Nanobody substitutions against a Microvirga DUF465 protein

The target is a DUF465 domain-containing protein from Microvirga.

Target sequence: MYAPDLPPLLQSLLATLADINFAYERERDKLSTSTRDMNLKIRLLEKLKQHHRQRREPYLQQLAILQERIRRMC

Starting nanobody, numbered sequentially along the chain: QVQLVESGGGLVQPGGSLRLSCAASGFTFREYGMIWVRQAPGKGPEWIAYIFLDVTINRDDSTKGRFTISRDNAKNTLYLQMTSLKPEDTALYYCARDDFYSDEPNYRGPGTQVTVSS

Predicted starting complex, target first:
Amino acid sequence: MYAPDLPPLLQSLLATLADINFAYERERDKLSTSTRDMNLKIRLLEKLKQHHRQRREPYLQQLAILQERIRRMC
Amino acid sequence: QVQLVESGGGLVQPGGSLRLSCAASGFTFREYGMIWVRQAPGKGPEWIAYIFLDVTINRDDSTKGRFTISRDNAKNTLYLQMTSLKPEDTALYYCARDDFYSDEPNYRGPGTQVTVSS
Repeated sequence: MYAPDLPPLLQSLLATLADINFAYERERDKLSTSTRDMNLKIRLLEKLKQHHRQRREPYLQQLAILQERIRRMC
Repeated sequence: QVQLVESGGGLVQPGGSLRLSCAASGFTFREYGMIWVRQAPGKGPEWIAYIFLDVTINRDDSTKGRFTISRDNAKNTLYLQMTSLKPEDTALYYCARDDFYSDEPNYRGPGTQVTVSS
């Protein structure tokens, strides 16, 4: 069986995940420096983290599938 | 423990070339994807190249095909070959291990500074 054309699909997926991850890091850093109330900061950071997890989940599932296909071809 | 240590940065004139290295230890290097990321002053981090097994992916919209990622699994080392360097390429460059499945940021090295200036 021939290997599928994975570079464009993998590139798009990785670019999306990387953009999501780096956007999260920017918002986390912004929140950490702009929010002085420690209790509020903790709550907002936890909400941001949960949203980030939910945003990534479908892409992580797709990434796992693509990585396993590449692993089998090697 | 996972360690990533970059080297090869420095001061270079516009149009010059540099080859960055990332020495990896504490994990089975060949089984993980690896990423080059840069962070310019006053900007957020930007991924620029990714490699998994023999598959490479470059972020052509920002690098315009001037950067090439590669790896040497026998030496546990990741490389970034940069050519035709421009002042806007000035940044801290670091490598990261593919931990996209983790809720936390990727394992990364401390980075190596690249400065492109006359």

All structures and outcomes here are computed predictions, and none has been checked by experiment.

Step 1. What happens when F52M replaces a phenylalanine in the binder's CDR2 loop with methionine?

Result: The substitution is predicted to be neutral. Neither the starting nanobody nor the variant can be placed reliably on the target, so there are no contacts to compare. The starting sequence remains the working design.

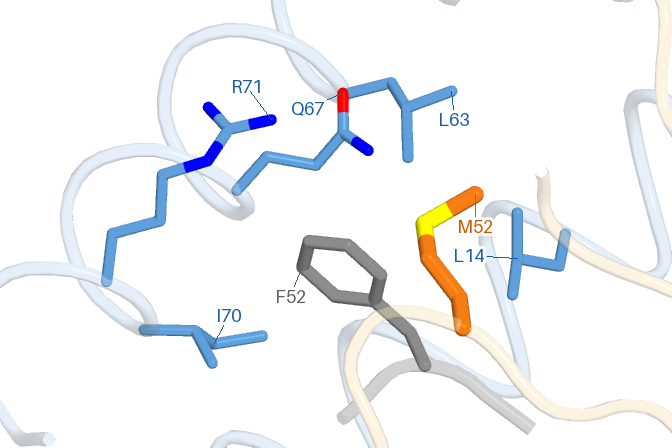
F52M is shown with the old side chain in gray, the new one in orange, and target Leu14, Leu63, Gln67, Ile70 and Arg71 in blue. Dashes in these pictures mark polar contacts in a single prediction; the discussion ignores those that don't recur across predictions.

Step 2. How does L53D, which puts a negative charge in place of a CDR2 leucine, affect the design?

Result: Predicted binding stays about the same, and Leu53 is retained. The binder still has no dependable pose, so this says little about what the position prefers.

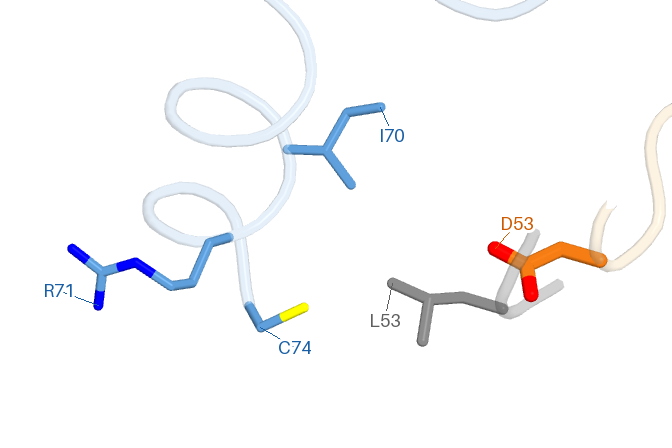
L53D is shown with target Ile70, Arg71 and Cys74.

Step 3. What follows from F52L, which exchanges the aromatic ring in CDR2 for a branched hydrophobic side chain?

Result: The variant comes out level in the prediction, and Phe52 stays. The placement of the binder is uncertain with either residue.

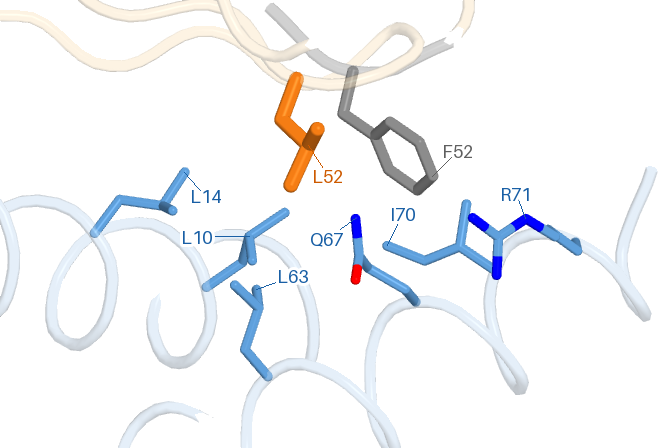
F52L appears with target residues including Leu10, Leu14, Gln67 and Ile70.

Step 4. What is the effect of D54S, which turns a CDR2 aspartate into a small, uncharged serine?

Result: D54S is predicted to strengthen binding and enters the working design. The nanobody now takes a well-defined position on the target, although its Ser54 makes no consistent contact there. The gain may therefore come from removing an unwelcome charge or from a change in the loop's preferred shape.

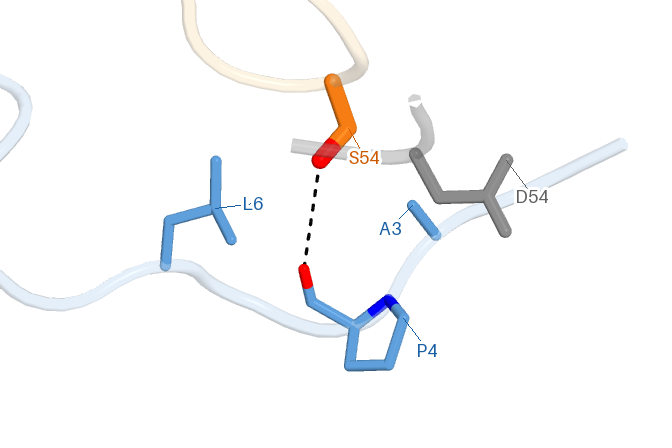
D54S is shown with target Ala3, Pro4 and Leu6.

Step 5. With Ser54 in place, how does the binder respond to F52V, a change to valine in CDR2?

Result: It is predicted to bind worse, so Phe52 is kept. That ring rests against target Leu14 and Gln67, whereas the valine variant has no reliable pose. A short, branched side chain probably cannot span the same surface.

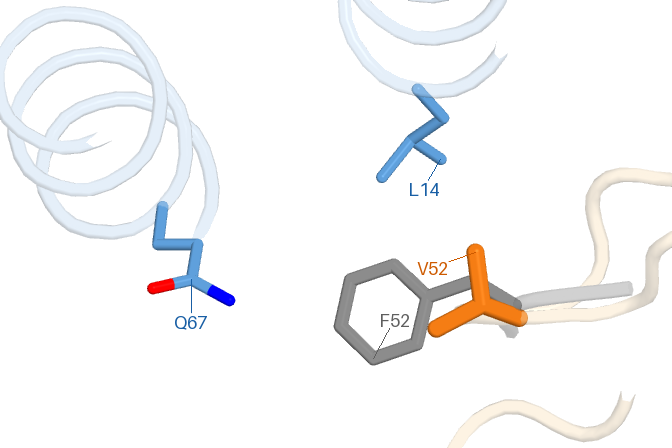
F52V is shown with target Leu14 and Gln67.

Step 6. What does S54E do by placing glutamate at this CDR2 position?

Result: The substitution is computed to be unfavorable, and Ser54 stays. Neither residue touches the target consistently, so direct contacts do not explain the difference. Both aspartate and glutamate trail serine, which suggests that negative charge, or simply a larger side chain, is poorly tolerated here.

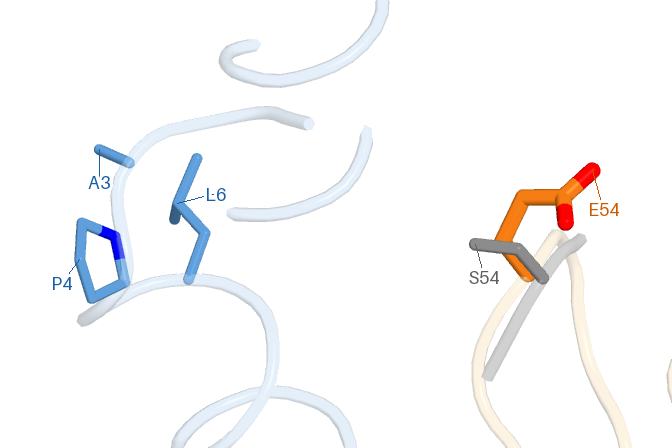
S54E appears alongside target Ala3, Pro4 and Leu6.

Step 7. How does F100H, which trades a CDR3 phenylalanine for histidine, compare with the working design?

Result: It comes out behind in the prediction and is dropped. Binder Phe100 lies against target Leu14 and Leu63, and its backbone hydrogen-bonds to target Arg56. Histidine keeps that bond and the Leu63 contact but meets target Leu60 instead of Leu14. A smaller, more polar ring is probably a poorer partner for this cluster of leucines.

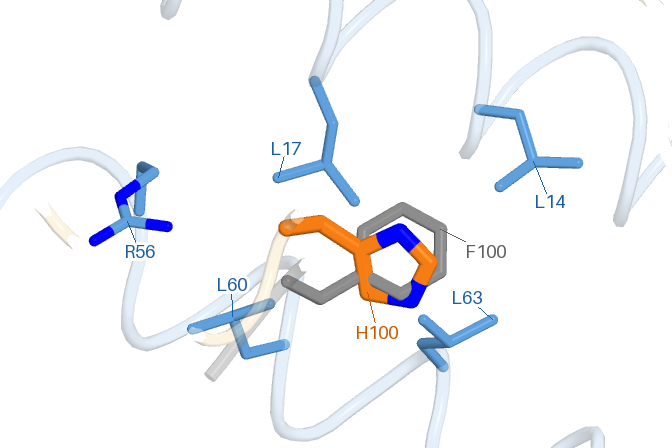
F100H is shown with target Leu14, Leu17, Arg56, Leu60 and Leu63.

Step 8. What happens when Y101H puts histidine in place of the neighboring CDR3 tyrosine?

Result: Y101H is predicted to weaken binding greatly, and the tyrosine is retained. Binder Tyr101 hydrogen-bonds to target Gln67, while the histidine variant cannot be placed with confidence. Histidine can form hydrogen bonds too, but it may lack the reach needed here.

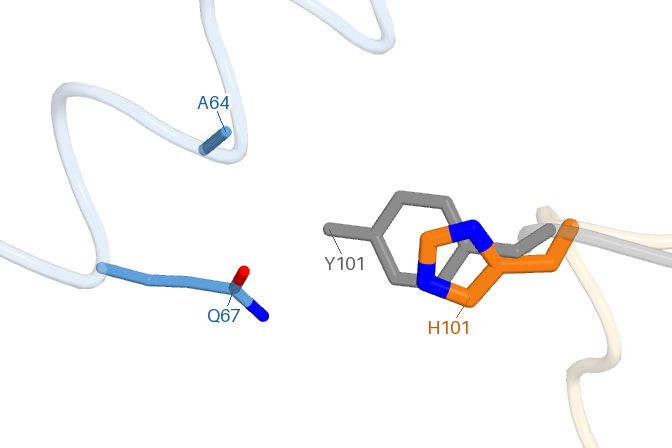
Y101H is shown with target Ala64 and Gln67.

Step 9. What comes of V55K, which replaces a CDR2 valine with a long, positively charged lysine?

Result: The change is predicted to be deleterious, so Val55 stays. The valine sits against target Gln11, whereas lysine meets target Pro7 and Ile70 in a shifted pose. Binder Trp47 gains contact with target Leu14, binder Phe52 reaches target Ile70, and binder Tyr50 hydrogen-bonds to target Gln67. However, Trp47 loses its packing and hydrogen bond with target Asp19, and the backbone of binder Pro45 loses its bond to target Arg26. The new contacts apparently do not make up for these framework losses.

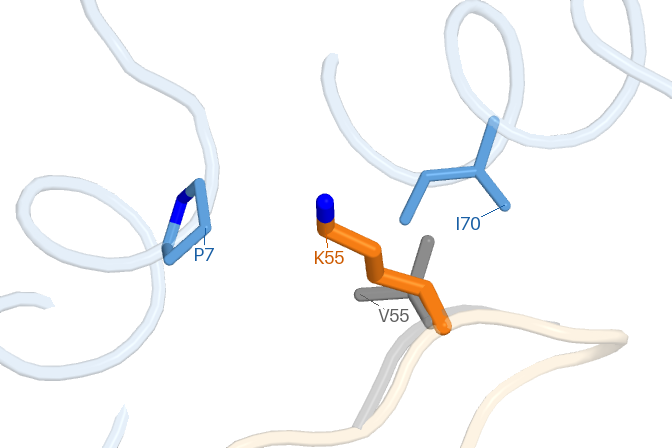
V55K is shown with target Pro7 and Ile70, with the old binder overlaid on the new pose.

Step 10. How does the design fare with L53Y, a change from leucine to tyrosine in CDR2?

Result: The prediction is essentially unchanged, and the working design keeps Leu53. Leucine touches target Ile70, and tyrosine extends this to target Arg71 and Cys74, while binder Phe52 also picks up Ile70. Covering more of this end of the target brings no evident benefit.

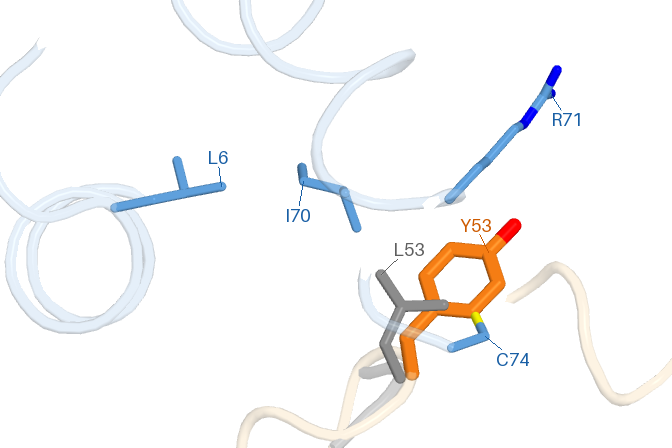
L53Y appears with target Leu6, Ile70, Arg71 and Cys74.

Step 11. What is the effect of Y50M, which swaps a CDR2 tyrosine for methionine?

Result: This variant is predicted to bind worse and is set aside. Both side chains contact target Leu14, but with methionine, binder Ile57 no longer meets target Ala15. The rigid ring may help position its neighbors in a way that a flexible chain does not.

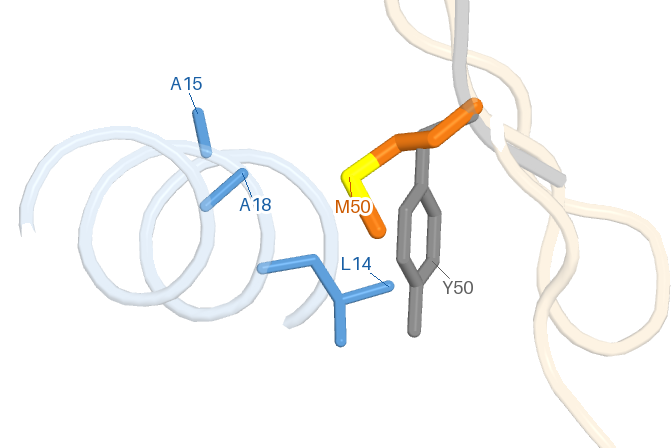
Y50M is shown with target Leu14, Ala15 and Ala18.

Step 12. What does F100I do by giving this CDR3 position an aliphatic isoleucine?

Result: F100I is computed to be unfavorable, and Phe100 remains. Isoleucine preserves the backbone hydrogen bond to target Arg56 and the contact with target Leu63, but loses target Leu14. Binder Leu53 also parts from target Ile70. Since histidine and isoleucine both miss Leu14, the position seems to need phenylalanine's reach as well as its hydrophobicity.

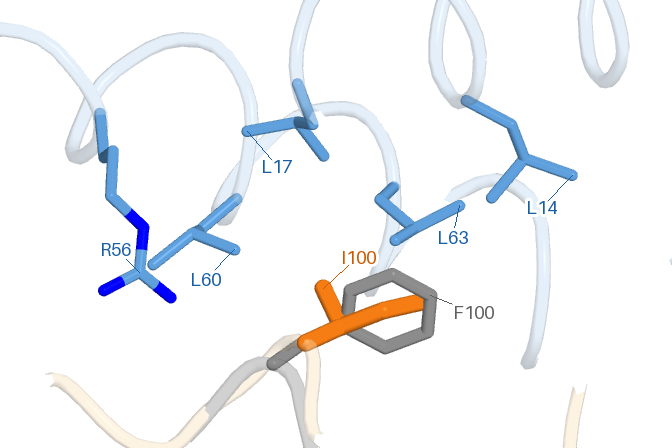
F100I appears with target Leu14, Leu17, Arg56, Leu60 and Leu63.

Step 13. How does I35A, from isoleucine to alanine in CDR1, change the prediction?

Result: The alanine variant comes out behind in the prediction, so Ile35 is kept. Either residue touches target Phe22, and the contact partners alone do not account for the difference. A methyl group presumably covers less of that aromatic ring than isoleucine does.

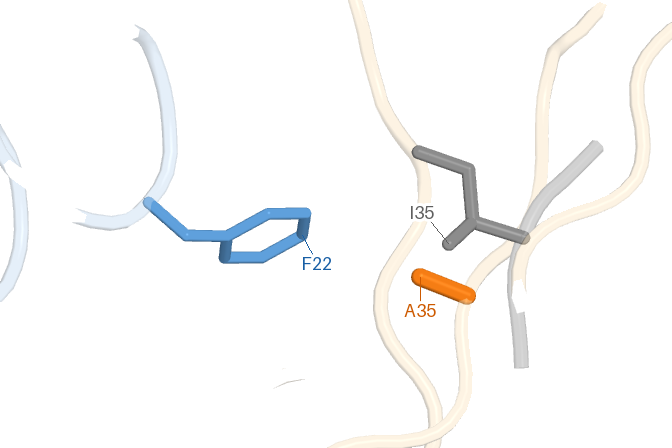
I35A is shown with target Phe22.

Step 14. What happens when S102G converts a CDR3 serine to glycine?

Result: The substitution is predicted to weaken binding and is not carried forward. The backbone hydrogen bond to target Arg56 survives. Elsewhere, binder Tyr101 gains contact with target Leu63 and binder Val55 loses target Gln11. This exchange offers no clear explanation, though glycine may make the loop more flexible and costlier to order.

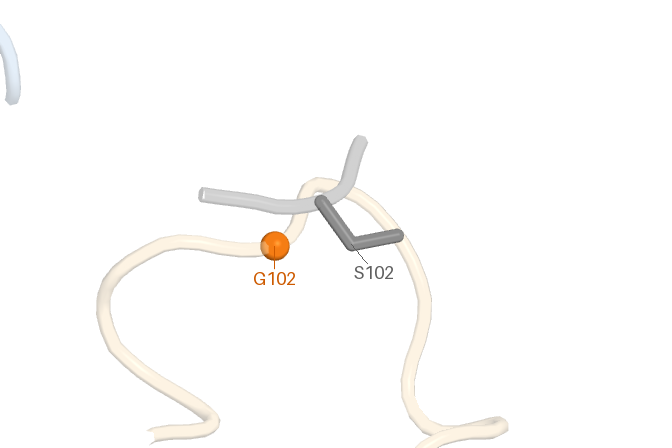
S102G is shown with no target residue near enough to be drawn.

Step 15. What follows from F52Y, which adds a hydroxyl group to the phenylalanine ring in CDR2?

Result: F52Y is predicted to be strongly beneficial and joins D54S in the working design. Binder Phe52 lay against target Leu14 and Gln67. Tyrosine keeps Leu14, adds target Leu10 and forms a hydrogen bond with Gln67. Binder Tyr101 also gains packing against target Leu63 and Ala64 and a hydrogen bond to the Ala64 backbone, while binder Asp103 loses a packing contact with target Arg53. Tyrosine plausibly suits this mixed surface because it offers a ring to the leucines and a polar tip to the glutamine.

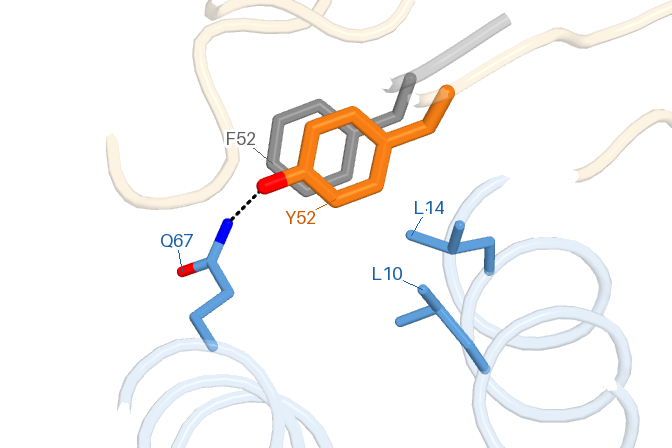
F52Y is shown with target Leu10, Leu14 and Gln67.

Step 16. With Tyr52 in place, how does the binder respond to F100D, an aspartate in CDR3?

Result: It is predicted to bind far worse, and Phe100 stays. The phenylalanine covers target Leu14 and Leu63, whereas the aspartate variant has no trustworthy pose. Losing the ring and bringing a charge toward nonpolar side chains are both likely to be costly.

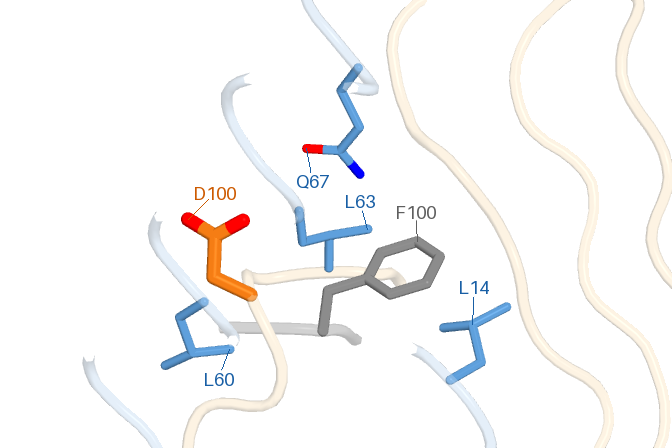
F100D appears with target Leu14, Leu60, Leu63 and Gln67.

Step 17. What does I57F do by exchanging a CDR2 isoleucine for phenylalanine?

Result: I57F is predicted to be roughly neutral, so Ile57 is retained. Both residues lie against target Gln11, Leu14 and Ala15. With phenylalanine, target Asp19 loses its packing with binder Trp47 and its salt bridge with binder Arg59, and the backbone of binder Thr56 loses its hydrogen bond to Gln11. The larger ring may offset these losses, but the contacts do not establish that.

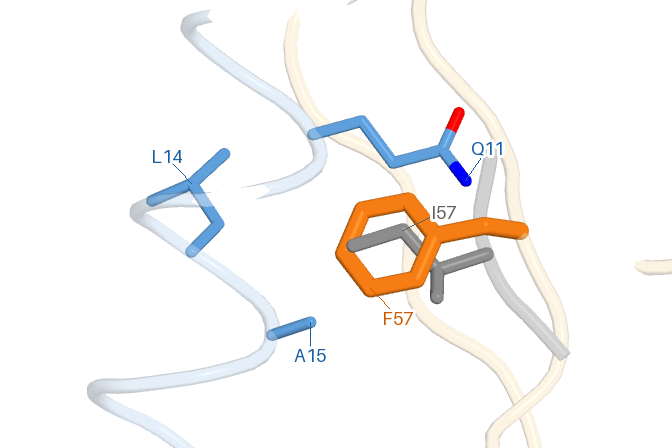
I57F is shown with target Gln11, Leu14 and Ala15.

The best design overall carries D54S and F52Y. It is predicted to bind far better than the starting nanobody, and its interface is modelled with confidence.

Final sequence: QVQLVESGGGLVQPGGSLRLSCAASGFTFREYGMIWVRQAPGKGPEWIAYIYLSVTINRDDSTKGRFTISRDNAKNTLYLQMTSLKPEDTALYYCARDDFYSDEPNYRGPGTQVTVSS

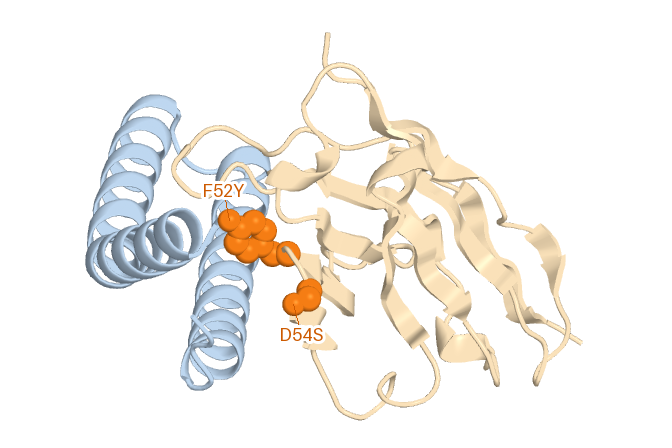
The whole final complex is shown with the target in pale blue, the binder in pale orange, and the side chains from F52Y and D54S as orange spheres.

Against this target, the predictions favor aromatic side chains on the leucine-rich helical surface, with polar tips where they meet target Gln67. Binder position 52 does best with tyrosine, which covers target Leu10 and Leu14 and hydrogen-bonds to Gln67. Binder Tyr101 bonds to the same glutamine and lies along target Leu60, Leu63 and Ala64. Binder position 100 favors the large nonpolar ring of phenylalanine, and position 50 favors tyrosine over methionine, both against target Leu14. Binder position 54 prefers a small, neutral serine despite having no steady partner.

Around this core, the modelled interface places binder Ile35, Val37, Pro45 and Trp47 on target Phe22, and binder Val55 and Ile57 on target Gln11. The CDR3 backbone hydrogen-bonds to target Arg56, and binder Arg59 and Asp103 form salt bridges with target Asp19 and Arg53, respectively, although neither bridge is tested by direct substitution. Tyrosine at binder position 53 and phenylalanine at 57 are tolerated without a predicted gain.

In the binder, the predictions argue most strongly against aspartate at 100 and histidine at 101. They also disfavor acidic residues at 54, histidine or isoleucine at 100, valine at 52, alanine at 35, lysine at 55 and glycine at 102.